Target, an RCK N-terminal domain-containing protein from Bacillaceae: MGNVLIIGKGNLYTSVISSNSFRTRAFDVLSYKQYFKSLYNTENGNRRIDNQIEMEKELLVYNKVYIISDSINEGFELITFFSKLGTRKIIVATQCSRDYQLYKKLGAKLVYISKPGSSSYSWLTNHL

Starting antibody Fv (heavy chain H: and light chain L:, each numbered sequentially): VH: QVQLVQSGAEVKKPGASVKVSCKASGYISNTRSLNWVRQAPGQGLEWMGWIYMSVGYADYAQKVQGRVTMTADTSTSTAYMDLRSLRSDDTAVYYCARPRDDTPSRAFAVWGQGTTVTVSS VL: DIVMTQTPLSLSVTPGQPASISCKSSQSLLDEDGDDLLYWYLQKPGQPPQLLIYEASNRASGVPDRFSGSGSGTDFTLKISRVEAEDVGIYYCMQNLIDRATFGQGTKVEIK

The predicted pose of the binder on its target:
């Protein structure tokens, strides 16, 4: 029983974290902006190795991570980060079916094609 | 500071191809895209596409789709933009540009010096 | 494509006087964090563009405080409180809401 994280940015991300499916269990949530600012010392944008080590420690508790971003660049960055961290289940939800194989190649265990605006996302409440 | 250094000026005839290089010095992030932007003489800036260098995945502006290929060599930290079937209206300065590694901002904070490509008969 | 429209396209300014440039987008650039994904650049003669303002109102590192950005959603403004000779060039707004950047037409600023 590990903690579950939802991380991302954009319309699908916002829709998911506002959904009834999100409310049915305890998910931790981290926006891409919060993630990046924690890594890179927010005000200056300065890169700090010690900030990265500290963020990695905080995120090691998650054995399952949902990455949901309208930006493919941000999606790639997050998959790369959690793959390096050794996260057991990296799951991507995306509006864009054309990116399915790329996300799988980068280390996503599962990729869901999904649209914003739903009150319910079955893939979020299914046991994974 | 991270710098982007581009290949030198090119003169080409219509129908030829050109390949412009952009080498990063002082950075190693493969997690941010590298963008190509061009500027015809006396005209504004036109985004051409980006490449996510670590996997070689690129996305192109519709106006150049089918004529452009963007590639990368991560071992040399170098990106390439290959524009084919050149026309006189491809005469422009070609820039590479990217966000800084240390900010979530999508701003193009780092620019190459530009590569002038002249297409004339 | 998101269309970016700048006005004016040309501006002639007496040294020491203010300048103001408008940029309008065809759709809202506001994200869910409350940030507008709108950027301002200056291209000095013979140089590549340089970043002035990111996310509508934040000055980039090393940019003098006489430059300020404002606006939200679809309407944005760049102001130069006192134009100096080094400010001559072409100013561009850019959006990057969906990883497919588009630029305004540019505003040429000259000293009279």
């Amino acid at each position: 029983m590990g903690n579950v994280l939802i991380i991302g940015k954009g319309n699908l991300y916002t829709s998911v974290i506002s959904s009834n499916s999100f409310r049915t269990r305890a998910f931790d949530v981290l926006s891409y902006k919060q993630y990046f600012k924690s890594l890179y010392n927010t005000e200056n944008g300065n890169r700090r190795i010690d900030n990265q080590i500290e963020m990695e420690k905080e995120l090691l508790v998650y054995n399952k991570v949902y990455i949901i971003s309208d930006s493919i660049n941000e999606g790639f960055e997050l998959i790369t980060f959690f793959s390096k961290l050794g996260t057991r289940k990296i799951i991507v939800a995306t509006q864009c079916s054309r990116d399915y194989q790329l996300y799988k190649k980068l280390g996503a265990k599962l990729v869901y094609i999904s649209k914003p605006g739903s009150s319910s996302y079955s893939w979020l409440t299914n046991h994974l | 500071q991270v710098q982007l250094v581009q290949s030198g000026a090119e003169v080409k005839k219509p129908g030829a191809s050109v390949k412009v290089s952009c080498k990063a010095s002082g950075y190693i992030s493969n997690t941010r895209s590298l963008n190509w932007v061009r500027q015809a003489p006396g005209q504004g800036l036109e985004w051409m596409g980006w490449i996510y260098m670590s996997v070689g995945y690129a996305d192109y502006a519709q106006k150049v789709q089918g004529r452009v290929t963007m590639t990368a060599d991560t071992s040399t930290s170098t990106a390439y933009m290959d524009l084919r079937s050149l026309r006189s209206d491809d005469t422009a300065v070609y820039y590479c540009a990217r966000p800084r590694d240390d900010t979530p901002s999508r701003a193009f904070a780092v620019w190459g010096q530009g590569t002038t490509v002249t297409v004339s008969s | 494509d998101i269309v970016m429209t700048q006005t004016p396209l040309s501006l002639s300014v007496t040294p020491g006087q203010p300048a103001s440039i408008s940029c309008k987008s065809s759709q809202s650039l506001l994200d869910e964090d409350g940030d507008d994904l709108l950027y301002w650049y200056l291209q000095k003669p013979g140089q590549p563009p340089q970043l002035l303002i990111y996310e509508a109102s934040n000055r980039a590192s090393g940019v003098p405080d006489r430059f300020s950005g404002s606006g939200s959603g679809t309407d944005f403004t760049l102001k130069i409180s006192r134009v100096e000779a080094e400010d001559v060039g072409i100013y561009y707004c850019m959006q990057n809401l969906i990883d497919r950047a588009t630029f305004g037409q540019g505003t040429k600023v000259e000293i009279k």

All structures and outcomes here are computed predictions, not laboratory measurements.

## Candidate 1

Should L:Asp99→Asn go into the affinity-maturation round?

Result: No; it is predicted to undermine binding. In CDR-L3, L:Asp99 rests against target Ser71 and hydrogen-bonds to it. Asparagine has a similar shape, so the carboxylate may be what matters, but no reliable bound structure emerges to show this.

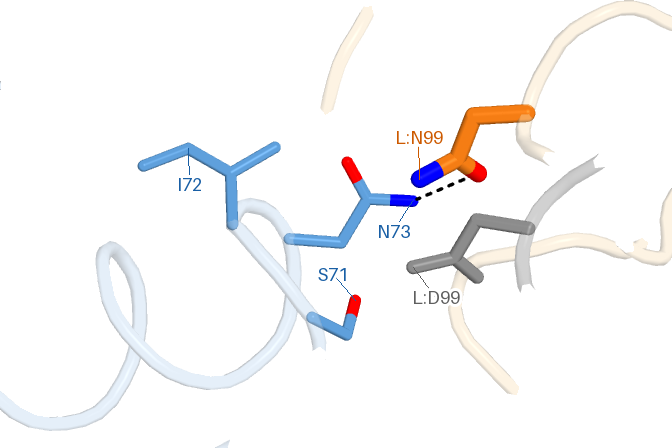
L:Asp99→Asn, with the old side chain gray, the new one orange, and target Ser71, Ile72 and Asn73 blue. These views use one predicted model apiece and draw its polar contacts as dashes; the text goes by what most predictions agree on, which may be fewer bonds.

## Candidate 2

Is H:Asp101→Trp likely to be harmful to binding?

Result: Yes, it is predicted to be harmful. This CDR-H3 aspartate only grazes target Phe36 and Tyr40. With tryptophan the complex cannot be modelled confidently, perhaps because the large ring disturbs the loop.

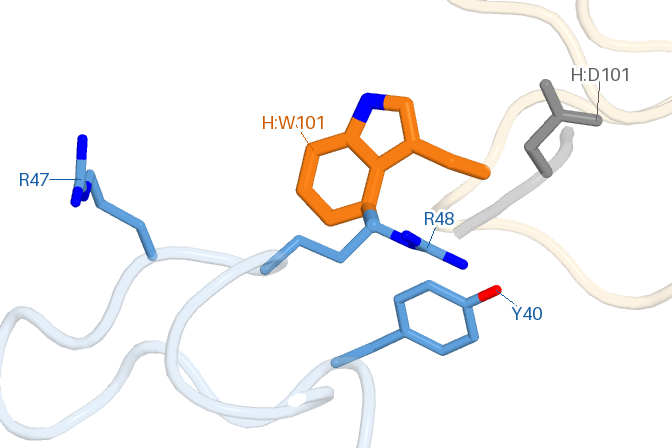
H:Asp101→Trp with target Tyr40, Arg47 and Arg48.

## Candidate 3

What does H:Arg32→Val do to the binder's affinity for the target?

Result: It lowers predicted affinity. The CDR-H1 arginine lightly touches target Phe36 and Glu77, while valine leaves the binding geometry uncertain. A long, positive side chain plausibly suits the acidic Glu77 better.

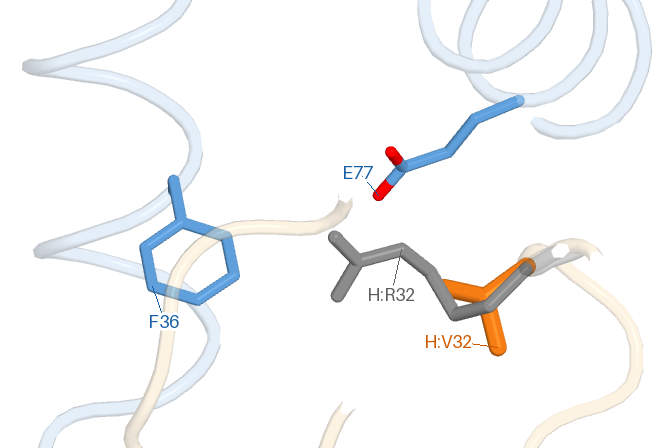
H:Arg32→Val with target Phe36 and Glu77.

## Candidate 4

Is L:Asp33→Phe worth making?

Result: Probably not; binding is predicted to fall. In CDR-L1, L:Asp33 forms a salt bridge with target Lys9 and lies against target Lys33. The variant has no dependable modelled placement, possibly because a neutral ring cannot balance these lysines' charge.

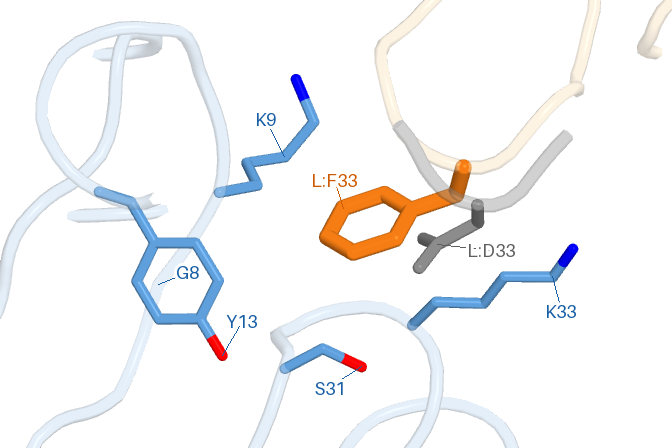
L:Asp33→Phe with target Lys9, Tyr13, Ser31 and Lys33.

## Candidate 5

Would L:Asp33→Glu hurt how this binder sticks to the target?

Result: No, it is predicted to help. Glutamate keeps the negative charge and reaches one carbon farther. Yet in place of aspartate's salt bridge and packing, it only brushes target Lys9, Ser31 and Lys33, so these contacts do not explain the gain. The swap enters the working design.

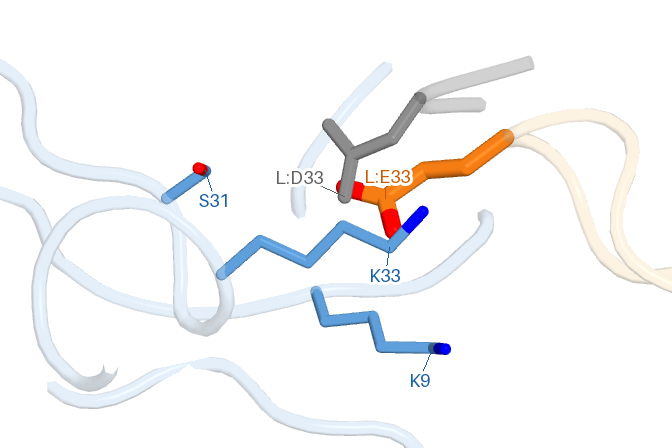
L:Asp33→Glu with target Lys9, Ser31 and Lys33.

## Candidate 6

Does the L:Glu32→Thr variant lose affinity for the target?

Result: No, it gains predicted affinity. This CDR-L1 glutamate lies against target Lys9 and Gly10 and hydrogen-bonds to the Gly10 backbone. Threonine gives up Lys9 but keeps both Gly10 interactions, and a shorter, less flexible side chain may make them at lower cost. The swap is carried forward.

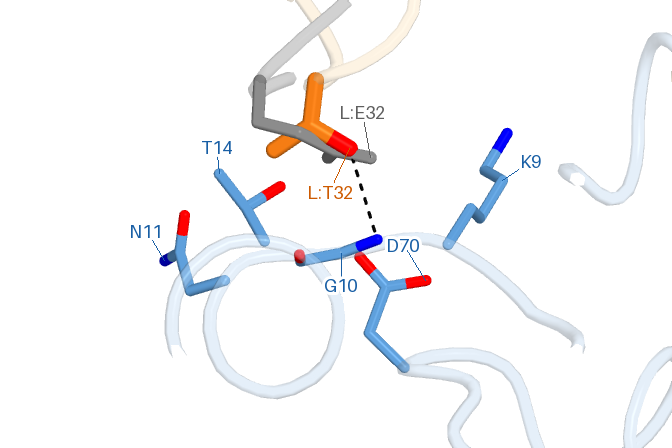
L:Glu32→Thr with target Lys9, Gly10, Asn11, Thr14 and Asp70.

## Candidate 7

Should L:Thr32→Leu go into the affinity-maturation round?

Result: No; it is predicted to undermine binding severely. Leucine's side chain cannot reproduce threonine's hydrogen bond to the backbone of target Gly10, and no trustworthy complex emerges. Since glutamate and threonine both make that bond, the position appears to favor a polar group.

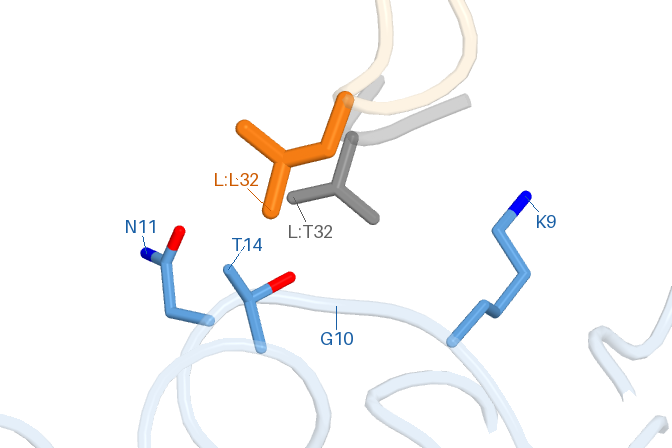
L:Thr32→Leu with target Lys9, Gly10, Asn11 and Thr14.

## Candidate 8

Is H:Tyr52→Phe likely to be harmful to binding?

Result: No, it is predicted to be beneficial. The CDR-H2 tyrosine sits against target Phe76, whereas phenylalanine also reaches Ile72 and Asn73. Elsewhere, H:Thr31 gains contact with target Thr80. Removing the hydroxyl may let the ring settle better on this partly hydrophobic helix. The working design takes the swap.

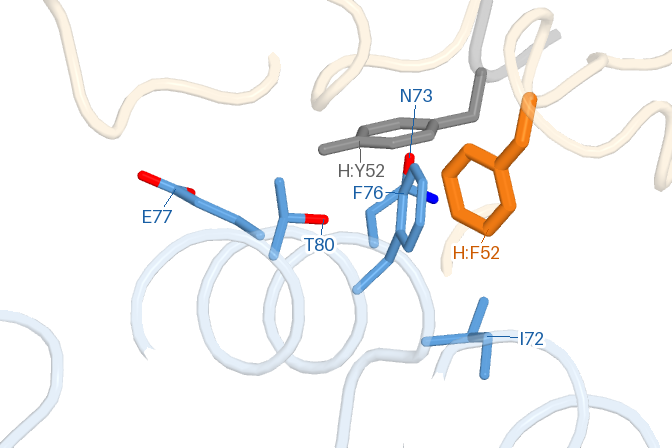
H:Tyr52→Phe with target Ile72, Asn73, Phe76, Glu77 and Thr80.

## Candidate 9

What does L:Glu33→Arg do to the binder's affinity for the target?

Result: It lowers predicted affinity sharply. In the current working design, L:Glu33 lies against target Lys9 and Lys33, with a salt bridge to Lys9 and hydrogen bonds to Ser31 and the Lys33 backbone. Arginine still touches both lysines but loses those bonds and puts positive charge beside Lys9. H:Val55 also loses target Leu106, while L:Asp99 gains target Ile72. Repulsion is the likely problem, and both acids outperforming phenylalanine and arginine suggests a preference for negative charge.

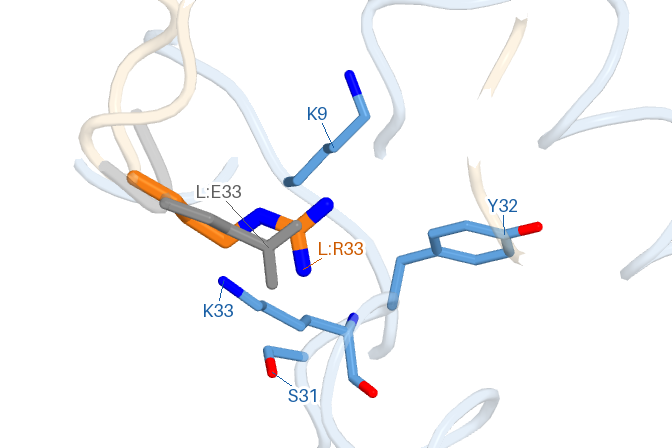
L:Glu33→Arg with target Lys9, Ser31, Tyr32 and Lys33.

## Candidate 10

Is L:Leu37→Asn worth making?

Result: Not for binding; little change is expected. Neither residue at this CDR-L1 position touches the target consistently. The salt bridge from L:Glu33 to target Lys9 disappears at no evident cost. Leucine stays.

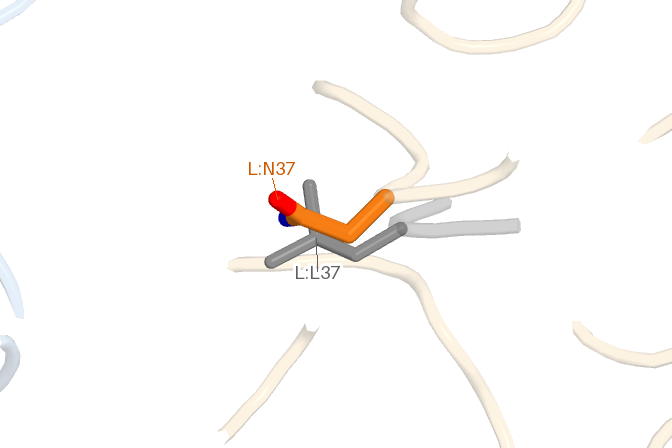
L:Leu37→Asn, with no target residue near enough to be drawn.

## Candidate 11

Would H:Pro104→Ser hurt how this binder sticks to the target?

Result: No, it is predicted to have no real effect. The CDR-H3 proline rests on target Phe36, which serine merely skims, so close packing there seems dispensable. The working design keeps proline.

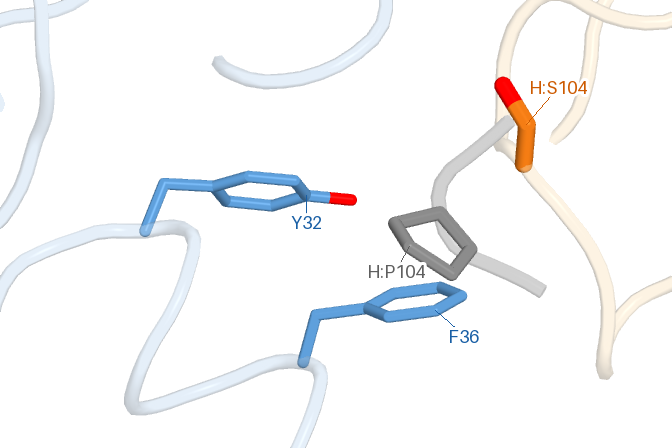
H:Pro104→Ser with target Tyr32 and Phe36.

## Candidate 12

Does the L:Asn96→Tyr variant lose affinity for the target?

Result: No, predicted affinity rises. This CDR-L3 asparagine has no lasting target contact, and tyrosine only just reaches target Asn73. The benefit may be indirect, because heavy-chain packing shifts: H:Arg32 and H:Phe52 gain target Glu77, and H:Trp50 gains target Asn73. Meanwhile, H:Phe52 leaves target Ile72 and Asn73, and H:Thr31 leaves target Thr80. The swap is carried forward.

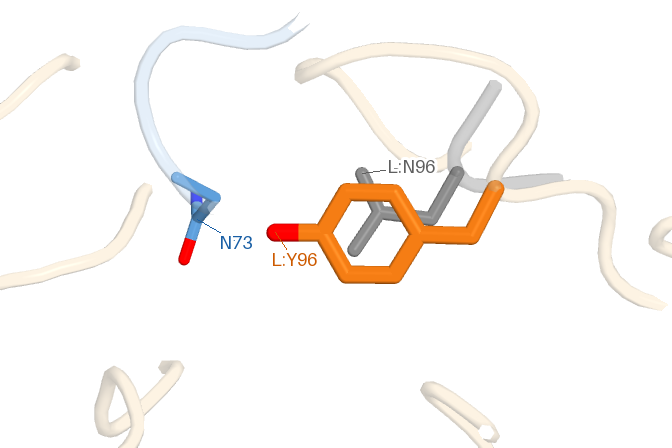
L:Asn96→Tyr with target Asn73.

## Candidate 13

Should H:Ser54→Asp go into the affinity-maturation round?

Result: No; it is expected to weaken binding. The CDR-H2 serine grazes target Thr80, while aspartate makes no consistent contact. H:Phe52 trades target Glu77 for Asn73, H:Trp50 loses target Asn73, and H:Pro104 loses target Tyr32. An added acid may be unwelcome near the helix bearing Glu77.

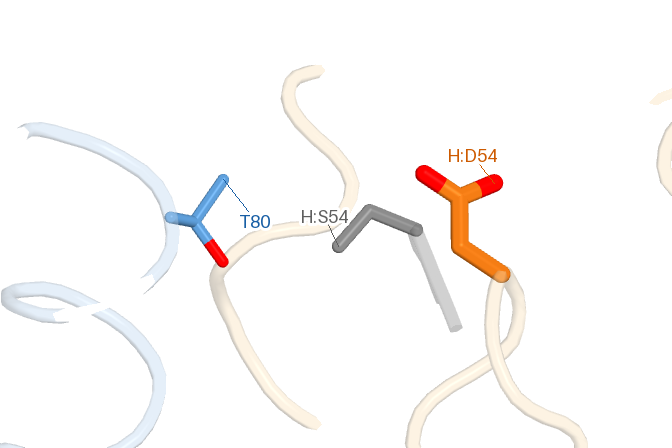
H:Ser54→Asp with target Thr80.

## Candidate 14

Is H:Trp50→Asn likely to be harmful to binding?

Result: No, it is predicted to be about neutral. Asparagine loses the CDR-H2 tryptophan's packing against target Ile72 and Asn73. H:Arg32 also loses its packing and salt bridge with target Glu77, and H:Ser33 its hydrogen bond to target Asn73. New contacts may compensate, as H:Thr31 meets target Glu77 and Thr80 and H:Phe52 regains target Ile72. Tryptophan stays.

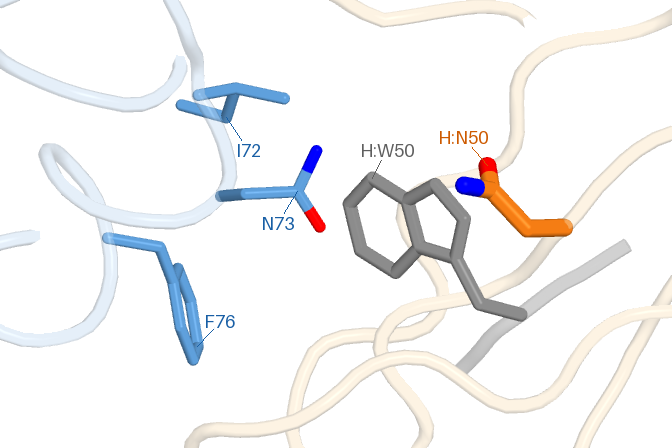
H:Trp50→Asn with target Ile72, Asn73 and Phe76.

## Candidate 15

What does L:Asp35→Leu do to the binder's affinity for the target?

Result: It lowers predicted affinity. The CDR-L1 aspartate forms a salt bridge with target Lys33, which leucine can only lean against. H:Pro104 also loses contact with that lysine, and L:Asp31 no longer packs against target Lys9. Nonpolar contact seems a poor substitute for the charge pair.

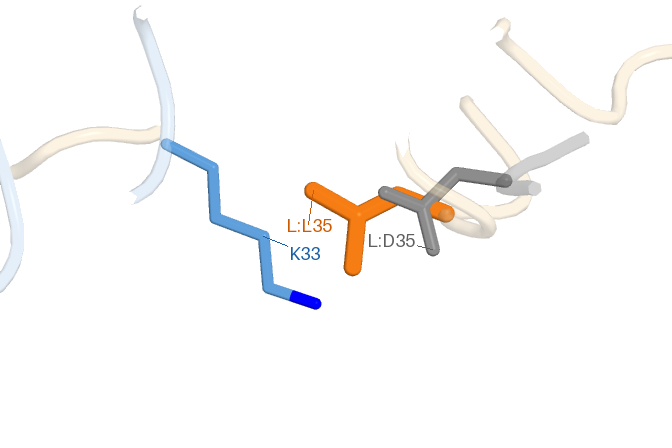
L:Asp35→Leu with target Lys33.

## The overall best design

The best design combines L:Asp33→Glu, L:Glu32→Thr, H:Tyr52→Phe and L:Asn96→Tyr, and is predicted to bind far better than the start.

Its sequence: VH: QVQLVQSGAEVKKPGASVKVSCKASGYISNTRSLNWVRQAPGQGLEWMGWIFMSVGYADYAQKVQGRVTMTADTSTSTAYMDLRSLRSDDTAVYYCARPRDDTPSRAFAVWGQGTTVTVSS VL: DIVMTQTPLSLSVTPGQPASISCKSSQSLLDTEGDDLLYWYLQKPGQPPQLLIYEASNRASGVPDRFSGSGSGTDFTLKISRVEAEDVGIYYCMQYLIDRATFGQGTKVEIK

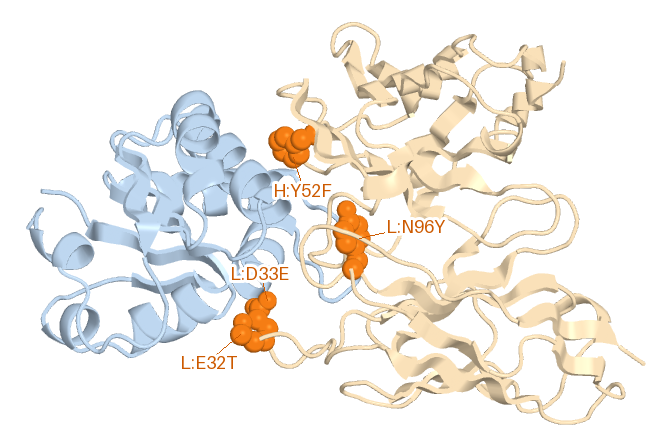
The final complex, with the target pale blue, the binder pale orange and the changed side chains as orange spheres.

## What this target wants

The predictions favor an acidic CDR-L1, with L:Asp31, L:Glu33 and L:Asp35 facing target Lys9 and Lys33. Among them, the small, polar L:Thr32 bonds to the backbone of target Gly10. In CDR-L3, they favor L:Asp99 for hydrogen bonds around target Ser71 to Asn73, and L:Tyr96, which may help indirectly.

The heavy chain supplies hydrophobic contact: H:Phe52 and H:Tyr57 cover target Phe76, while H:Tyr57 and H:Val55 reach target Leu102 and Leu106, respectively. H:Arg32 and H:Arg106 add positive charge opposite target Glu77 and Glu74. Of these binder positions, only H:52 and H:32 are probed by swaps.

The predictions argue most strongly against arginine at L:33 and leucine at L:32. They also disfavor removing the charge at L:33, L:35, L:99 or H:32, placing tryptophan at H:101, and adding an acid at H:54. H:50, H:104 and L:37 each tolerate the one polar replacement tried.